Editing a nanobody against a RelE/ParE family toxin

The surface covered by this nanobody combined a strand near the target's N-terminus, part of another strand, and helices bearing both nonpolar and charged side chains. The target was a RelE/ParE family toxin from a type II toxin-antitoxin system of a Candidatus Bathyarchaeota archaeon.

Target sequence: MTYTVLLSRQAENFYKKLNTPLKDKVREALIALQNQPRLGKPLHGDLKGNYSIRIGKIRIIYSVSEKDKTIYTVAIGPRKTVYQK

Starting nanobody: QVQLVESGGGLVQAGGSLRLSCAASRRISSFKSMAWFRQAPGKEREFVAKIQILLDLTTYGDSVKGRFTISRDKGKNTVYLQMDSLKPEDTAVYYCAARDKSSADNSPSAYDYWGQGTQVTVSS

This is the structural model for those sequences.
């Protein structure tokens, strides 16, 4: 079963600016989510219901909708910025 | 004004292959996704495949998964549908579609721009 991966505007803009080695790793992680939606670590507290994948210093924050068969990528970026309110 | 033009349709025997092309009048990178749909006589337009342009992520309808491949050439304004192991059930008019908005919806109503279609006929 294959999920659609959607990026927020923030996530899209950040991804476009990445350098090739890291950009490829982020893309590969997003591709993996199409078939492994719960690959990331579940988040708690204010971010409950979201997941995180770490790629070096970069985090991908996303949620999963089983109803829509969709991965909603909320943010991509450094740890300090992706957890800001 | 966006124009999408399909080509590569024709008559092919069961088990054969065809490659469809969709040329766009606007750069492919300006769309959020492009898709192929098909419509057999007396049936509703059916989702075949889509490609999300930024990430090159592909999604397939269940009836074509493993046999069809959607792709694009990053240097061209063209999206392709490679159709292998064709069956008589694949006989239909194939339409290229594109949209400006991100969406998980695979229904025809979720797409903004359409080509006029190309006929694919698969004989026994």
């Amino acid at each position: 079963m294959t999920y659609t991966v959607l990026l927020s505007r923030q996530a899209e803009n950040f991804y476009k600016k990445l350098n090739t080695p890291l950009k490829d790793k982020v893309r590969e992680a997003l591709i993996a989510l199409q078939n492994q939606p719960r690959l990331g670590k579940p988040l708690h507290g204010d971010l409950k219901g979201n997941y995180s994948i770490r790629i070096g210093k970069i985090r991908i924050i996303y949620s999963v909708s089983e109803k829509d068969k969709t991965i909603y990528t909320v943010a991509i970026g450094p740890r300090k910025t992706v957890y800001q309110k | 004004q966006v124009q999408l033009v399909e080509s590569g349709g024709g008559l092919v025997q069961a088990g054969g292959s065809l490659r469809l092309s969709c040329a766009a009048s606007r750069r492919i990178s300006s769309f959020k996704s492009m898709a192929w749909f098909r419509q057999a006589p007396g049936k509703e337009r059916e989702f075949v495949a889509k490609i999300q342009i930024l990430l090159d992520l592909t999604t397939y309808g269940d009836s074509v998964k493993g046999r069809f491949t959607i792709s694009r050439d990053k240097g061209k304004n063209t999206v392709y549908l490679q159709m292998d192991s064709l069956k008589p059930e694949d006989t239909a008019v194939y339409y290229c579609a594109a949209r400006d908005k991100s969406s998980a919806d695979n229904s025809p109503s979720a797409y903004d721009y359409w080509g006029q279609g190309t006929q694919v006929t698969v004989s026994s």

Nothing was measured in a laboratory: all structures and outcomes were computed. Each variant made one edit to the parent, meaning the best design so far. Edited residues always belong to the binder, whose binding loops are CDR1, CDR2 and CDR3.

1. Ser103Tyr replaced a CDR3 serine that grazed the target's Thr4 and Leu6. The predicted consequence for complex formation was a loss. Tyrosine only brushed Leu6, so its ring apparently added bulk without useful packing.

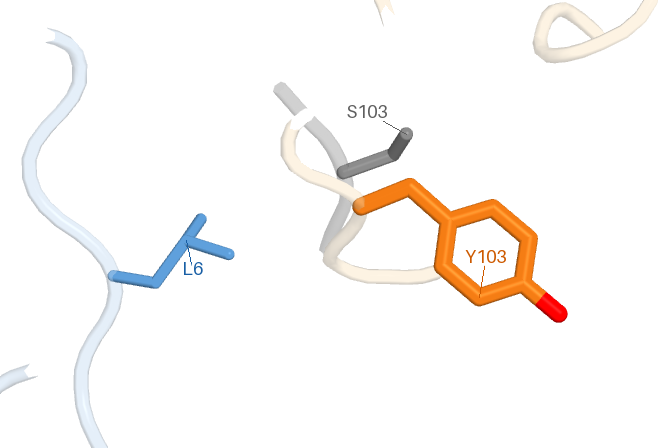
Ser103Tyr near target Leu6, with the old side chain gray, the new one orange and the target's residues blue. Only one of the repeated predictions is pictured each time, with dashes for its possible hydrogen bonds; the discussion ignores those that don't recur across predictions.

2. Ala104Gln lengthened a CDR3 side chain that rested against target Thr4 and Thr70. The modelled interaction suffered. Glutamine kept only Thr4, and the backbone of binder Thr58 lost its hydrogen bond to target Gln34, suggesting that the longer side chain shifted the binder.

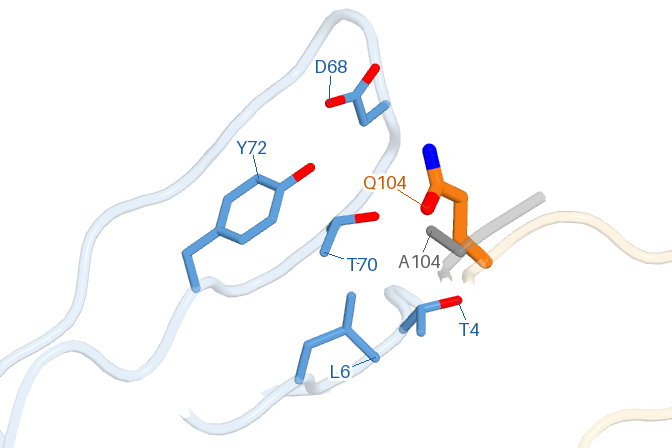
Ala104Gln with target Thr4, Leu6, Asp68, Thr70 and Tyr72.

3. Lys32Tyr exchanged the CDR1 lysine that formed a salt bridge with target Glu12. Predicted binding went sharply downward, and no reliable complex emerged. A neutral ring cannot replace that charge pairing, which probably helped anchor the binder.

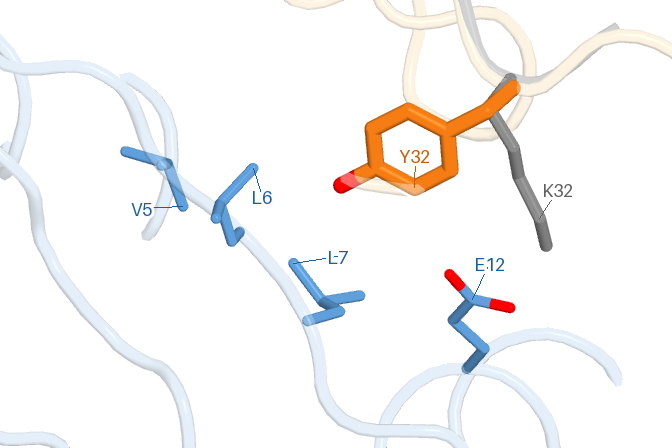
Lys32Tyr with target Val5, Leu6, Leu7 and Glu12.

4. Ser103Phe changed the CDR3 serine lying loosely beside target Thr4 and Leu6. This binder was expected to engage far less tightly than the parent, and its placement was uncertain. Together with the tyrosine result, this suggested that aromatic bulk suited the position poorly.

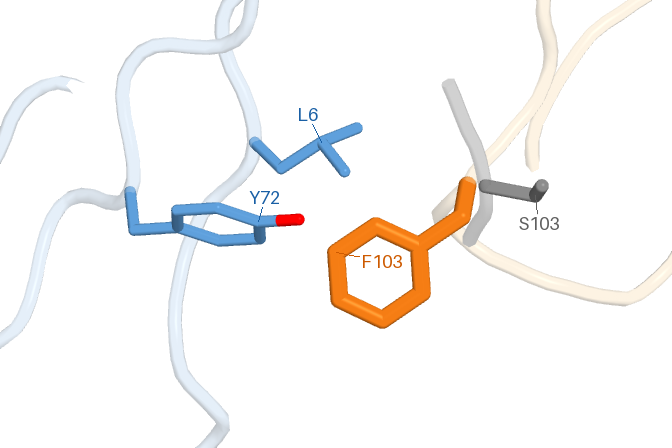
Ser103Phe with target Leu6 and Tyr72.

5. Ser102Arg put a long, positive side chain where a CDR3 serine had scarcely reached target Leu6. The computed verdict was an improved binder, which became the parent. Arginine formed a salt bridge with target Glu12 and lay against Arg9. These contacts seemingly outweighed both the nearness of Arg9's like charge and the loss of packing between binder Leu57 and target Gln34.

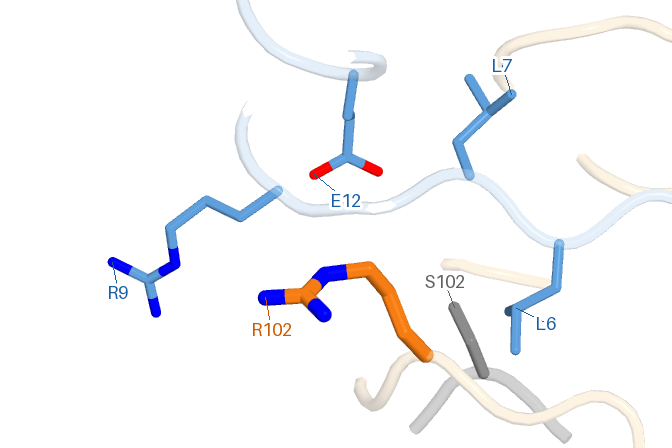
Ser102Arg with target Leu6, Leu7, Arg9 and Glu12.

6. Lys50Asp reversed the charge of a CDR2 residue that leaned on target Thr4 and hydrogen-bonded to it. Predicted binding trailed that of the parent. Aspartate, probably too short to reach, found no lasting partner, and binder Ala104 also lost its packing against Thr4.

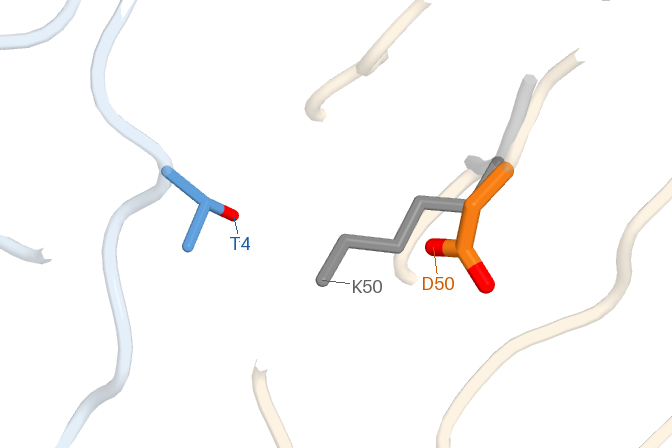
Lys50Asp with target Thr4.

7. Thr59Lys altered a CDR2 threonine that skimmed target Met1 through Thr4, as well as Gln34. For complex formation, the prediction was a loss. Lysine hydrogen-bonded to the backbone of target Thr2, but binder Lys50 stopped packing against Thr4 and binder Thr58 lost its bond to Gln34. The new bond apparently did not repay that disruption.

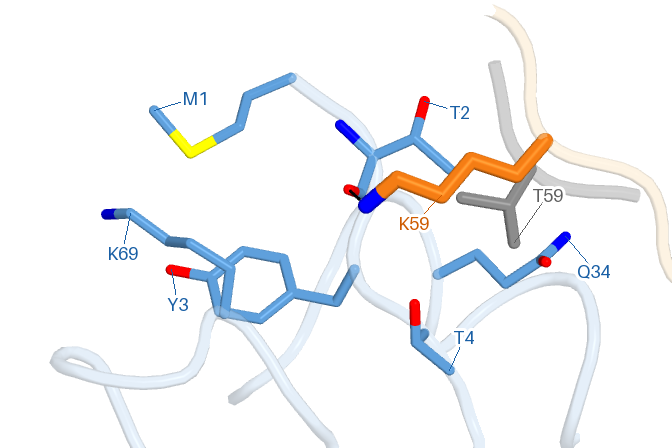
Thr59Lys with target Met1 through Thr4, Gln34 and Lys69.

8. Asn106Asp placed a negative charge at a CDR3 position in faint contact with target Met1 and Thr4. The computed interaction weakened. Aspartate still grazed Thr4, and so small a change in contacts did not explain the result.

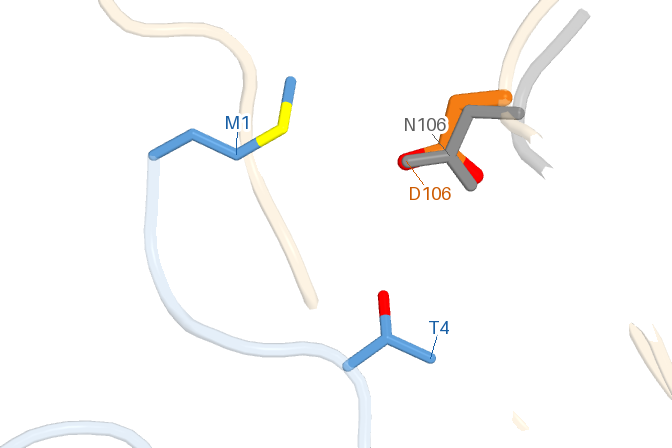
Asn106Asp with target Met1 and Thr4.

9. Arg102Lys swapped one positive residue for another where CDR3 met target Arg9 and Glu12. The predicted direction for binding was downward. Yet lysine kept the Glu12 salt bridge, packed against target Leu6 and hydrogen-bonded to the backbone of Leu7. Charge alone thus seemed insufficient, and arginine's packing against Arg9 may have mattered.

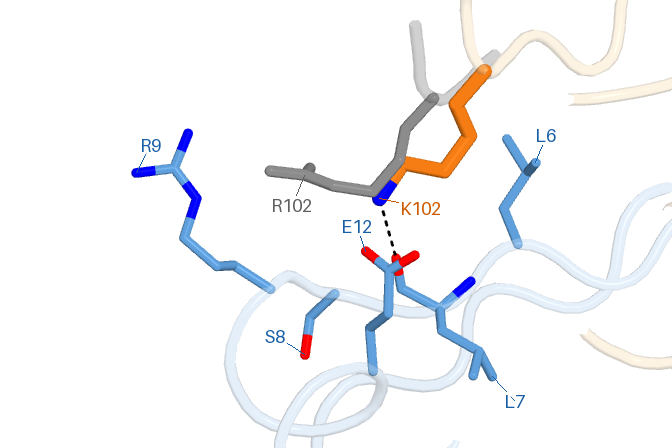
Arg102Lys with target Leu6 through Arg9 and Glu12.

10. Arg102Tyr substituted an aromatic ring for the same arginine, the partner of target Arg9 and Glu12. The variant was predicted to hold the target far less tightly than the parent did. Its contacts could not be assigned reliably, but a flat, neutral ring appeared to be no substitute for arginine's flat, charged tip.

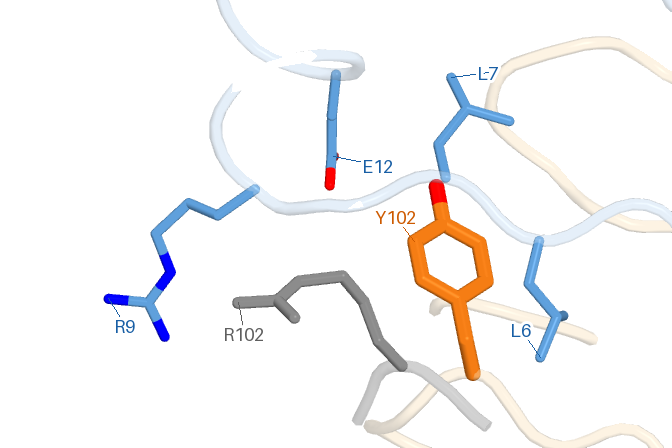
Arg102Tyr with target Leu6, Leu7, Arg9 and Glu12.

11. Ala104Gly removed the CDR3 methyl group that, in this parent, sat against target Thr4, Leu6 and Thr70. The computed verdict was a severely impaired binder. Glycine only skimmed those residues, although binder Leu57 regained its packing against target Gln34. Lost packing and a floppier loop were plausible causes; with glutamine also disfavored, alanine seemed well sized for the space.

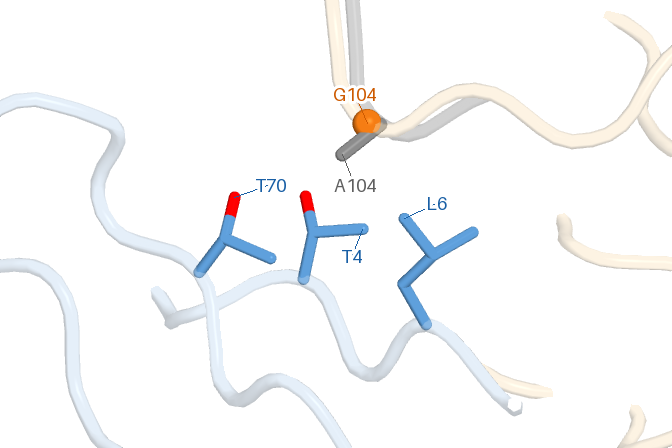
Ala104Gly with target Thr4, Leu6 and Thr70.

12. Arg102Leu put a branched hydrocarbon in place of the CDR3 arginine contacting target Arg9 and Glu12. Expected binding fell far behind the parent's, with no dependable arrangement of the complex. Leucine presumably lacked the reach and polarity for this charged patch.

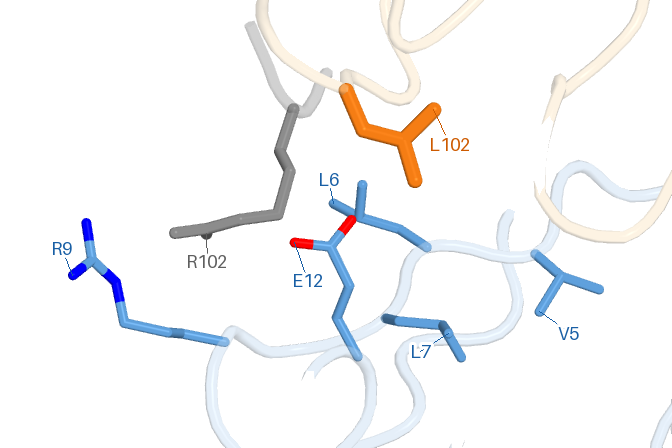
Arg102Leu laid onto the parent's pose, with target Val5, Leu6, Leu7, Arg9 and Glu12.

13. Leu54Pro changed a CDR2 leucine lying against Glu12, Tyr15 and Lys16 on a target helix. It made essentially no difference to predicted complex formation, and the parent was retained. Proline touched the same residues, while packing against target Leu30 passed from binder Leu55 to Leu57. The loop apparently accommodated either nonpolar shape.

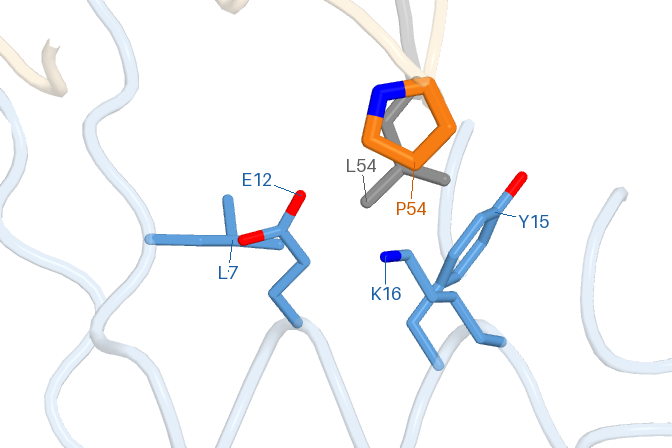
Leu54Pro with target Leu7, Glu12, Tyr15 and Lys16.

14. Thr59Ser trimmed a methyl group from the CDR2 threonine hovering by the target's N-terminus and Gln34. The modelled interaction suffered. Serine nevertheless hydrogen-bonded to Gln34, and binder Arg102 gained a bond to the backbone of target Leu7. These added contacts left the decline unexplained.

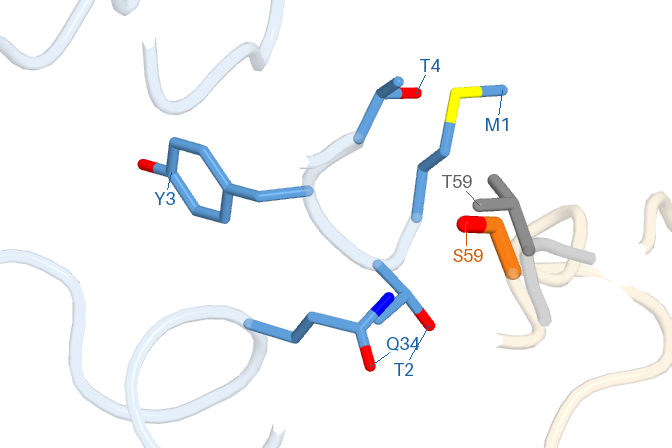
Thr59Ser with target Met1 through Thr4 and Gln34.

15. Gln52Ile replaced a CDR2 glutamine that hydrogen-bonded to the backbone of target Val5. Predicted binding moved upward, and this variant became the parent. Isoleucine packed against Val5, binder Leu57 reached target Leu30, and binder Thr59 settled against target Thr2 while hydrogen-bonding to Thr4. Meanwhile, binder Lys50 and Ala104 stopped packing against Thr4, and Arg102 lost its salt bridge to target Glu12. A better nonpolar fit probably outweighed these losses.

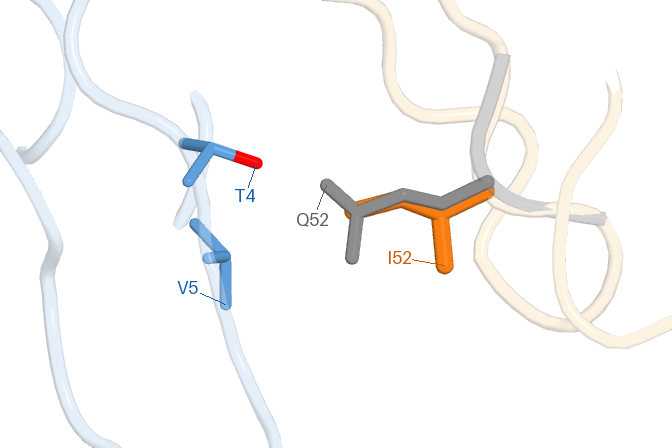
Gln52Ile with target Thr4 and Val5.

16. Leu55Trp enlarged a CDR2 residue nestled among target Leu7, Tyr15 and Leu30. This binder was expected to engage much less tightly than the parent, and it could not be placed with confidence. Tryptophan was probably too large for that hydrophobic site.

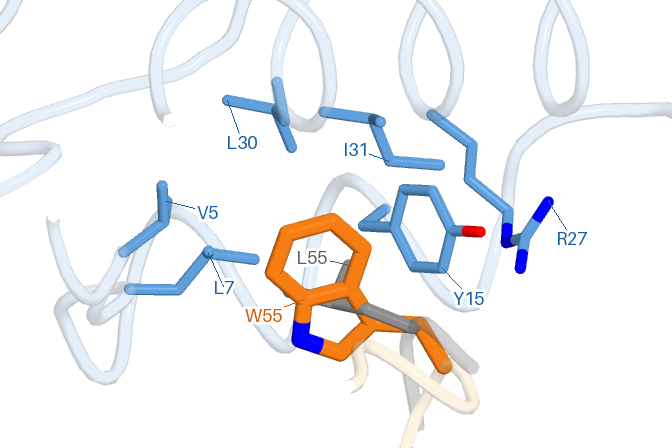
Leu55Trp with target Val5, Leu7, Tyr15, Arg27, Leu30 and Ile31.

17. Leu55Glu introduced a carboxylate where the same leucine met target Leu7, Tyr15 and Leu30. The computed verdict was a greatly impaired binder, with no trustworthy bound structure. Burying a charge among nonpolar groups is costly, which offered a likely reason.

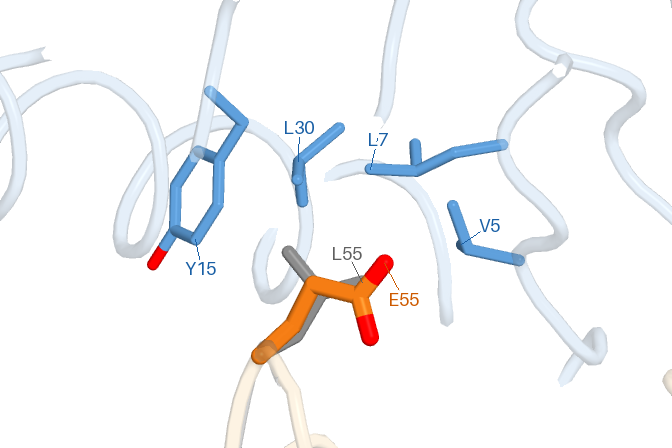
Leu55Glu with target Val5, Leu7, Tyr15 and Leu30.

The best design overall carried Ser102Arg and Gln52Ile. Its predicted binding far surpassed that of the starting nanobody, and its interface was modelled with confidence.

Final nanobody: QVQLVESGGGLVQAGGSLRLSCAASRRISSFKSMAWFRQAPGKEREFVAKIIILLDLTTYGDSVKGRFTISRDKGKNTVYLQMDSLKPEDTAVYYCAARDKRSADNSPSAYDYWGQGTQVTVSS

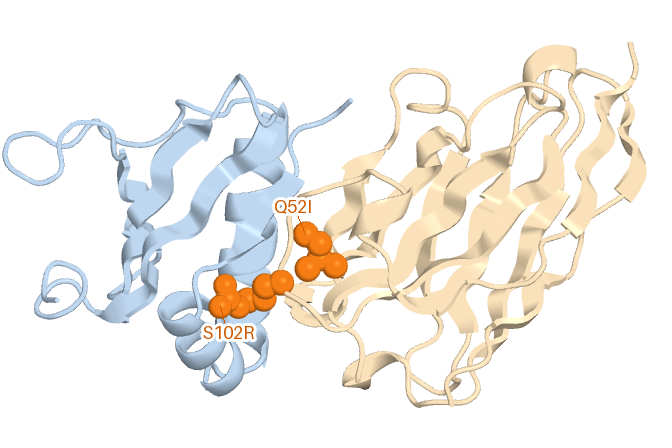
The final complex, with the target pale blue, the binder pale orange and the side chains changed by Gln52Ile and Ser102Arg as orange spheres.

Against this target, the predictions favored a nonpolar CDR2 face: Ile52 on target Val5, Leu55 among Leu7, Tyr15 and Leu30, and Leu57 against Val5, Leu30, Ile31 and Gln34. Binder position 54 accepted leucine or proline. Around that face, they favored Lys32 paired with target Glu12, and Lys50 and Thr59 hydrogen-bonded to target Thr4. Further bonds, never edited directly, joined the binder's Thr58 backbone to target Gln34 and its framework Asp62 to the backbone of target Met1. In CDR3, the preferences were arginine at 102 against target Arg9, a small serine at 103, and alanine at 104 against target Leu6 and Thr70.

The predictions argued against tryptophan or glutamate at binder position 55, aromatic rings at 32, 102 or 103, leucine or even lysine at 102, aspartate at 50 or 106, and glycine or glutamine at 104. They also disfavored lysine and serine at 59, where an added hydrogen bond seemed to count for less than the fit of the interface as a whole.